Engineer: The target is a 4Fe-4S Mo/W bis-MGD-type domain-containing protein from Thermodesulfobacteriota.

Target sequence: MIKKELTCVICPNGCPLEVTLEEGTPPVIKEVSGHTCKKGPAWVEQELINPVRTIASSILVDGGDFPLVSVRTDSAIPLGSIPNVMKAIKATRVKAPVKIGEVLIQKPADTSCNIIATRNVHIGS

Starting binder: MKEIVKKIYELLKKNGYYIVLFNEYELEYSPEESDKIIELALKKNDFILFFERKDKKKPFVLTVNEDGEIQIEMAENGKKYKLSQEELEKYLQ

Predicted structure:
């Protein structure tokens, strides 16, 4: 039996949670306390069993007024998918111009997300 | 995490760099605004900052992801490089 402390991020309250679990792959959740709503325990299960994250990075831009464009995933992806998504980002280059919101990589590494530009990059020369 | 990011920021600031982008927000070229932005960024779980000098040479990108990973990136000769804090120090000499 292991006790872990997590901060629930479902809402601005940031409830401090205490989770009792048995180790394993996946771990078995025995008890969740400290939550003020029903979504807390569900969030703990997602976080401990299959954590998801959004990520930000950059992509090379040819011919732009800046040589990199900021990007992020447009949805959360499984934590275990991050290395392969980052590999896809690292292998990608685009040509200016780049518009904010433009999809630069569709469904990288068989995820359901897209990689979108979070800034404009204008033609530089 | 915060101490490392602050060290990187101060190193870039000492070498004449300003934050020109915080996430989706493009910023005016201002040292005072960069100090305010770094404090706002450190309150978030993840963020991306673009740094430029007034001469537009050798821009850097600082990314902090939700898992706490910190990346310093630059582009040179059409290739993207990831730098450690120590490598950044040597590069800026």
């Amino acid at each position: 039996m292991i006790k872990k402390e997590l901060t629930c991020v479902i809402c601005p309250n940031g409830c401090p949670l205490e989770v009792t679990l048995e180790e394993g792959t996946p771990p078995v959740i025995k008890e969740v306390s400290g939550h003020t709503c029903k979504k807390g325990p569900a969030w703990v299960e997602q976080e401990l069993i299959n954590p998801v994250r959004t990520i930000a990075s950059s992509i090379l831009v040819d011919g732009g007024d800046f040589p990199l464009v900021s990007v992020r995933t447009d949805s959360a992806i499984p934590l275990g998918s991050i290395p392969n998504v980052m590999k896809a980002i690292k292998a990608t280059r685009v040509k200016a111009p780049v518009k904010i919101g433009e999809v630069l990589i569709q469904k990288p590494a068989d995820t359901s997300c897209n990689i979108i530009a979070t800034r404009n990059v204008h033609i530089g020369s | 995490m915060k101490e490392i990011v602050k060290k990187i920021y101060e190193l870039l600031k000492k070498n004449g760099y300003y934050i020109v982008l915080f996430n989706e927000y493009e910023l005016e070229y201002s040292p005072e605004e960069s100090d305010k932005i770094i404090e706002l960024a450190l309150k978030k779980n993840d963020f991306i900052l673009f740094f430029e000098r007034k001469d537009k040479k050798k821009p850097f990108v600082l990314t902090v992801n939700e898992d706490g990973e910190i990346q310093i990136e630059m582009a040179e000769n059409g290739k993207k490089y990831k730098l450690s804090q120590e490598e950044l120090e040597k590069y800026l000499q």

All structures and binding outcomes here are computed predictions, not measurements.

The first mutant is E52Q, in binder strand 2, where the glutamate lies against target F66. I claim it is predicted to bind better than the starting design. Agree or disagree?

Analyst: Agree, by a wide margin, and it becomes the parent. Q52 makes no steady contact, while binder N65 gains packing on target A56. The benefit probably comes from removing a charge beside a hydrophobic ring.

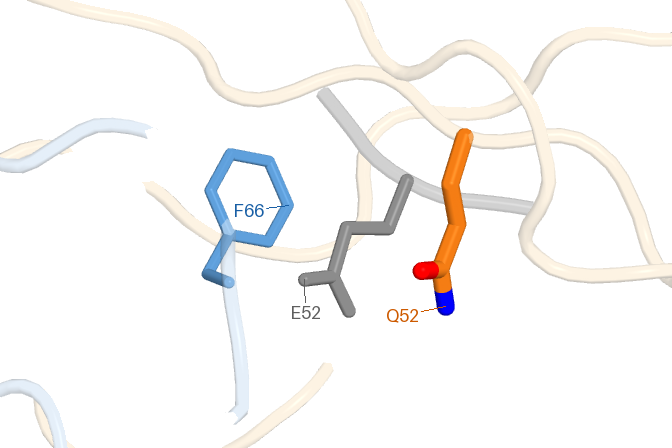
E52Q near target F66, with the old side chain gray, the new one orange and target residues blue. These views use one predicted model apiece and draw its polar contacts as dashes; the discussion ignores those that don't recur across predictions.

Engineer: K82Y replaces a strand 5 lysine with no steady target contact. Is it predicted to bind more strongly?

Analyst: No, more weakly, so the parent stays. The tyrosine hydrogen-bonds to target S57 and packs against M86 and K90, but binder N65 loses its packing and binder Q71 its bond to S57. In this parent, fitting the ring may disturb neighboring contacts.

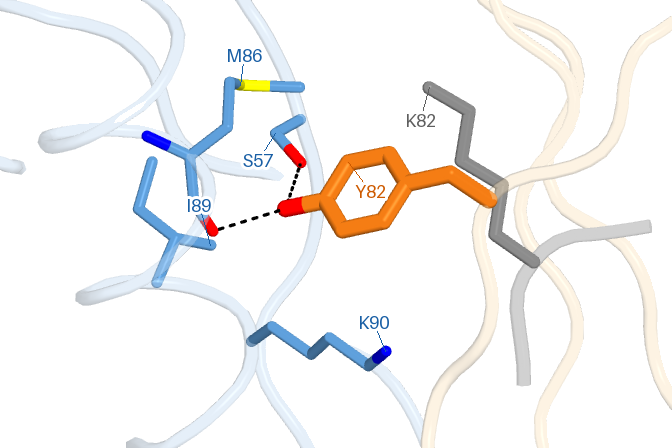
K82Y with target S57, M86, I89 and K90.

Engineer: T63I changes a strand 3 threonine resting on target A56. Is the predicted effect on affinity positive, negative or null?

Analyst: Essentially null, so it isn't kept. Isoleucine touches target A56 and S57, and binder V20 and L21 reach target F66. Binder N65 loses its hold on target I55 and A56, which may cancel the gains.

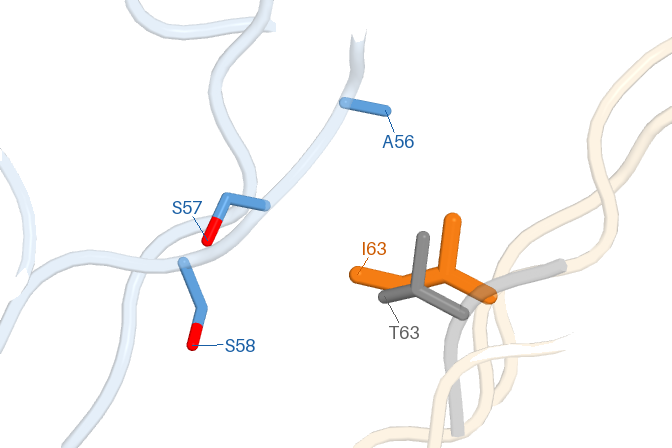
T63I with target A56, S57 and S58.

Engineer: Evaluate T63I together with N65Q. N65, also in strand 3, touches target I55 and A56 and bonds to the A56 backbone. Better binder, worse or equivalent?

Analyst: A far better predicted binder, and both swaps enter the parent. I63 covers target A56 and S57, and Q65 rests on A56, though binder Q71 loses S57. Since T63I alone is neutral, the longer glutamine seems to make the difference, perhaps fitting better beside isoleucine. Whether it helps alone is unknown.

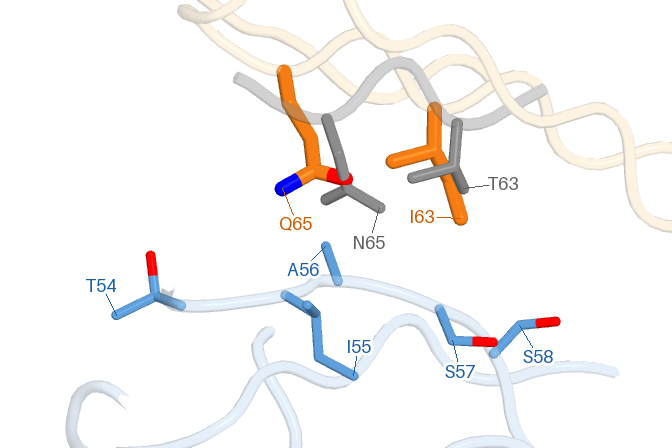
T63I and N65Q along target T54 to S58.

Engineer: In strand 4, E73 hydrogen-bonds to target S57 and S58, and A75 sits against target P67 and L68. Up, down or flat: predicted binding after E73P with A75V?

Analyst: Sharply down, with no reliable placement on the target. Proline removes the bonding side chain and tends to disrupt strands, while valine may crowd the alanine's site. Either could be responsible.

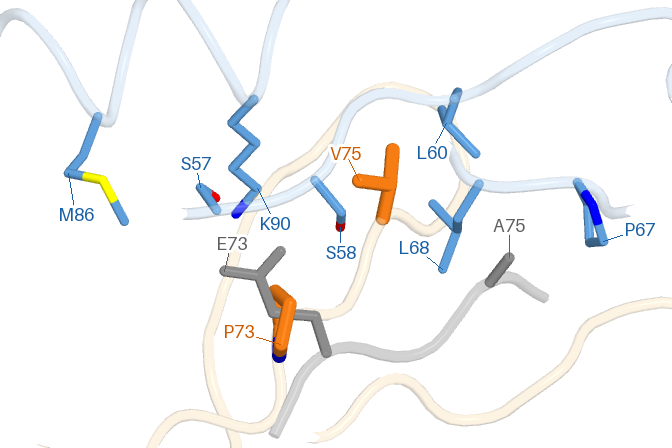
E73P and A75V laid onto the parent's pose, near target S57, S58, P67 and L68.

Engineer: Q71 in strand 4 bonds to the backbone of target A56, and K79 in strand 5 grazes target L60. Is it fair to say Q71R with K79E outperforms the parent in predicted binding?

Analyst: No, it underperforms badly, and no convincing complex emerges. Arginine may be too bulky there, or the charge reversal at 79 may be costly.

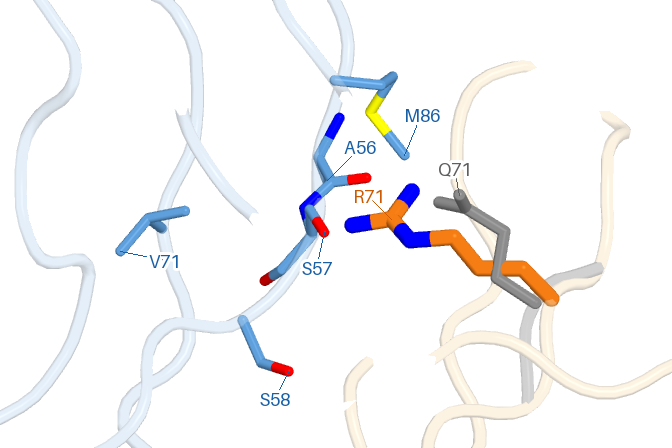
Q71R laid onto the parent's pose, near target A56, S57, S58 and M86.

Engineer: Q71N shortens that same glutamine, and comes with K54E, at a binder loop position lacking steady contact. I claim the pair improves on the parent. Agree or disagree?

Analyst: Disagree; predicted binding is far worse, and the binder's placement is uncertain. Asparagine may suit the strand poorly, or the charge reversal may unsettle the binder. The contacts don't settle the cause.

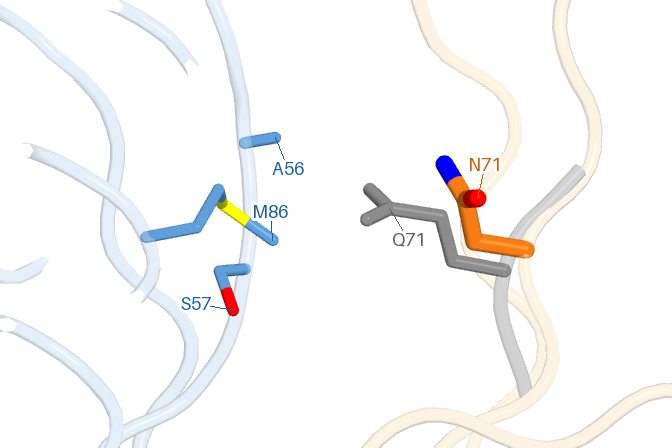
Q71N laid onto the parent's pose, near target A56, S57 and M86.

Engineer: E73G removes the side chain bonding to target S57 and S58, while K82E changes a lysine that now brushes target M86. Is this mutant predicted to bind more strongly?

Analyst: No, far more weakly, without a dependable bound arrangement. Both mutants lacking E73 fare badly, suggesting that its hydrogen bonds matter, although each carries a second swap.

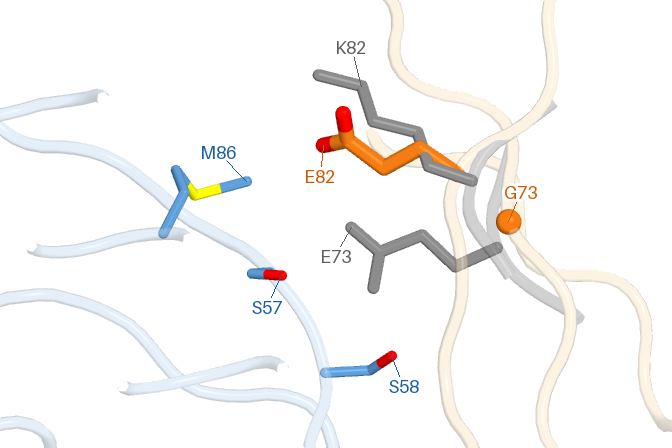
E73G and K82E laid onto the parent's pose, near target S57, S58 and M86.

Engineer: F22 in strand 1 skims target R119, and loop residue E24 lies against target I100 and R119. Is the modelled effect of F22Q with E24W positive, negative or null?

Analyst: Strongly negative. The binder shifts, and neither new residue holds a contact. Binder V20 and L21 leave target F66, and binder N23 loses its backbone bond to R119. Tryptophan may not fit, or F22 may support the binder's own fold.

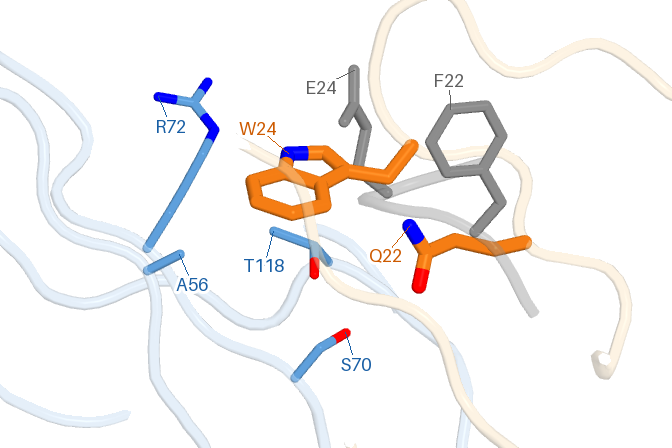
F22Q and E24W near target A56, S70, R72 and T118, with the parent laid onto the new pose.

Engineer: Evaluate N23D, at the loop residue whose backbone bonds to target R119: better, worse or equivalent?

Analyst: A worse predicted binder. That bond survives, but binder F50 and P59 lose target F66, while binder E28 and F60 pick it up. Another negative charge in an acidic loop may rearrange the packing indirectly.

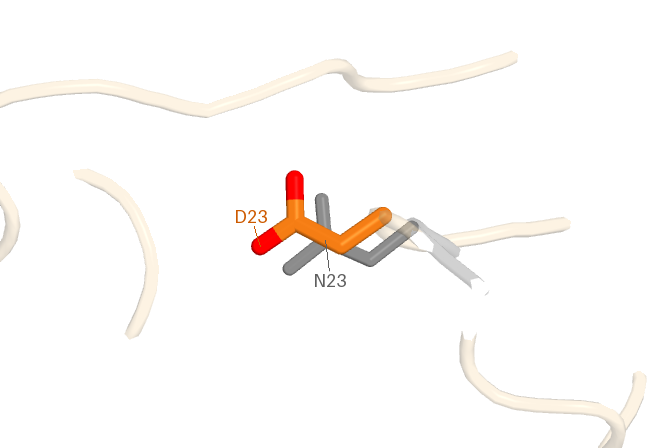
N23D, with no target residue close enough to be drawn.

Engineer: P59 in strand 3 rests on target F66 and P67, and K82 only grazes target M86. Up, down or flat: predicted binding after P59A with K82Y?

Analyst: Up, and this becomes the parent. Alanine keeps both contacts, and binder Q52 now meets F66. Y82 packs against target M86 and K90 and bonds to the M86 backbone. K82Y alone hurts in an earlier parent, so P59A or the swaps at 63 and 65 may help accommodate it. Neither new swap can take sole credit.

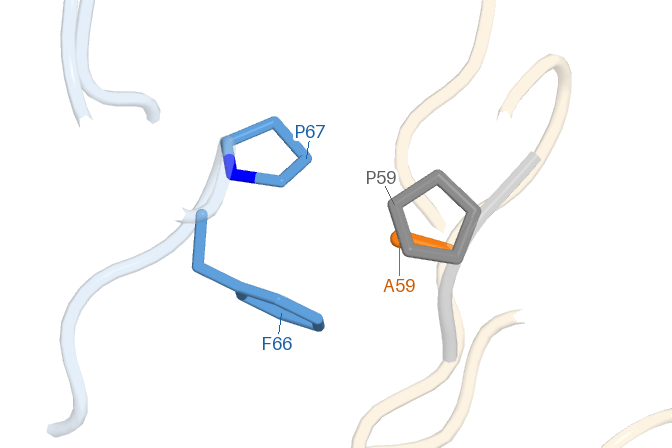
P59A with target F66 and P67.

Engineer: N23R with E24H changes the binder loop where it meets target R119 and I100. Does it outperform the new parent in predicted binding?

Analyst: No, it falls far short. R23 only brushes target T118, and H24 has no steady partner. Binder Y25 and E26 also lose hydrogen bonds to target R119 and H122, respectively. A more positive loop probably sits poorly beside the target's arginine.

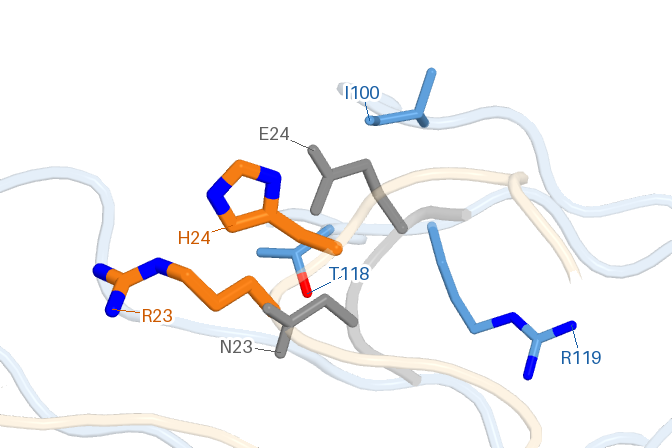
N23R and E24H with target I100, T118 and R119.

Engineer: Q52 touches target F66, and Q71 bonds to the target's A56 backbone. I claim Q52Y with Q71A is a better predicted binder. Agree or disagree?

Analyst: Disagree; it's about equal, and the parent stays. Y52 lies against target F66 and P67, while A71 makes no steady contact. The Q71 bond may be dispensable, or the tyrosine may compensate for it.

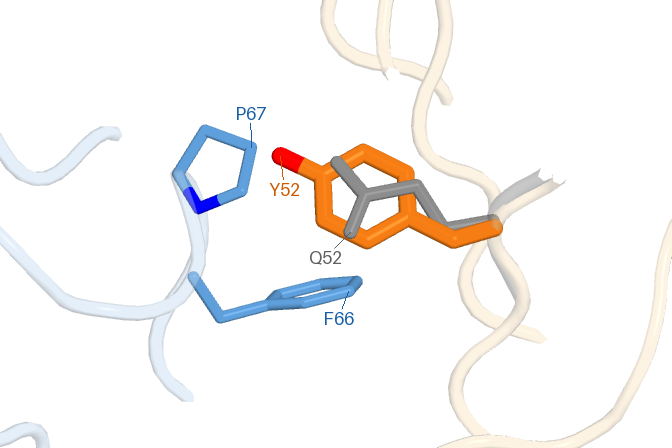
Q52Y with target F66 and P67.

Engineer: F60 in strand 3 lightly touches target F66. K80 in strand 5 bonds to target S57 and the S58 backbone, and lies along L60 and L68. Is F60N with K80Y expected to bind more strongly?

Analyst: No, far more weakly, with no trustworthy docking. Tyrosine may be unable to copy lysine's flexible reach, and losing F60 could weaken the binder's fold.

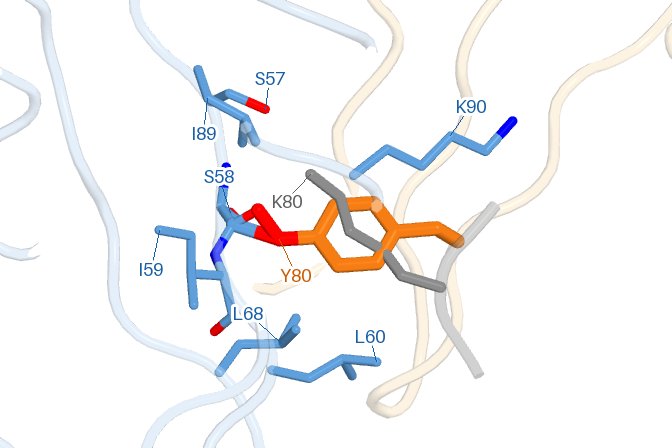
K80Y with target S57, S58, L60 and L68.

Engineer: Loop residue E26 hydrogen-bonds to target N120 and H122, and A59 sits on target F66 and P67. Is the predicted effect of E26R with A59G positive, negative or null?

Analyst: Strongly negative. R26 finds no steady partner, and glycine scarcely reaches F66 or P67. Both the lost hydrogen bonds and the missing methyl group could contribute.

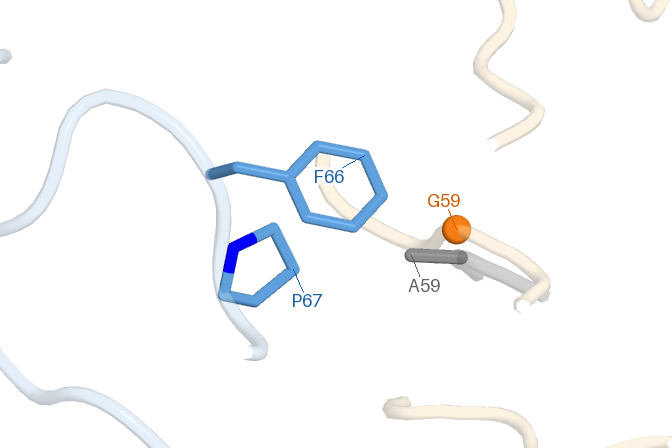
A59G with target F66 and P67.

Engineer: Evaluate N23K, again at the residue whose backbone bonds to target R119: better, worse or equivalent?

Analyst: Worse in predicted binding. Lysine loses that bond and merely grazes target S70 and T118, while binder E24 comes away from target I100 and R119. Since aspartate also hurts, a small neutral side chain seems to suit this position.

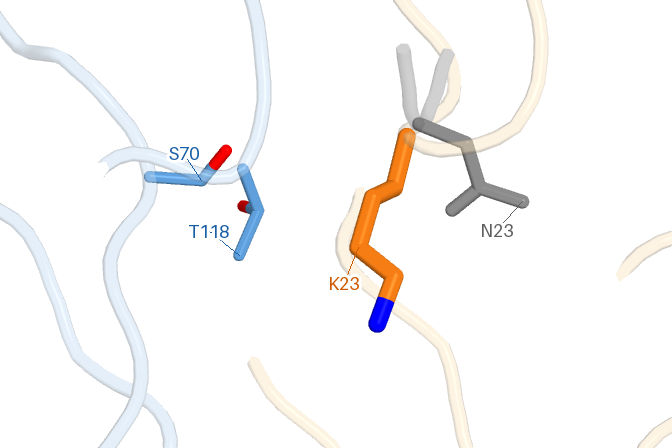
N23K with target S70 and T118.

Engineer: Which design comes out best overall?

Analyst: The one carrying E52Q, P59A, T63I, N65Q and K82Y. It has a confidently modelled interface and is predicted to bind far better than the start.

Its sequence: MKEIVKKIYELLKKNGYYIVLFNEYELEYSPEESDKIIELALKKNDFILFFQRKDKKKAFVLIVQEDGEIQIEMAENGKKYYLSQEELEKYLQ

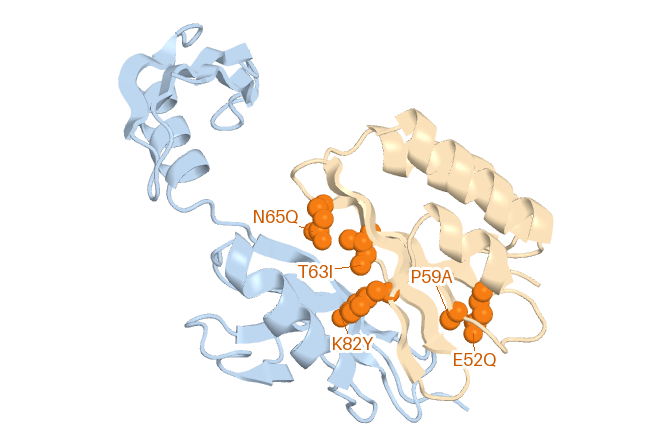
The final complex, with the target pale blue, the binder pale orange and side chains that differ from the start as orange spheres.

Engineer: What does this target want from a binder?

Analyst: The predictions favor uncharged packing around target F66, P67 and L68, supplied by binder V20, L21, F50, Q52, A59, V61 and A75. Along target A56 to S58, they favor binder I63 paired with Q65, plus the hydrogen-bonding side chains of E73 and K80. Binder Y82 can cover target M86 and K90, though its value seems to depend on the surrounding sequence. Near target R119 to H122, they favor a binder loop with neutral N23 and acidic E24 and E26.

They argue against glutamate at binder position 52 and either charge at 23. With less certainty, because these swaps come in pairs, they also discourage arginine at 26, glycine or proline swaps in the contacting strands, and bulky replacements at 24, 71 or 80.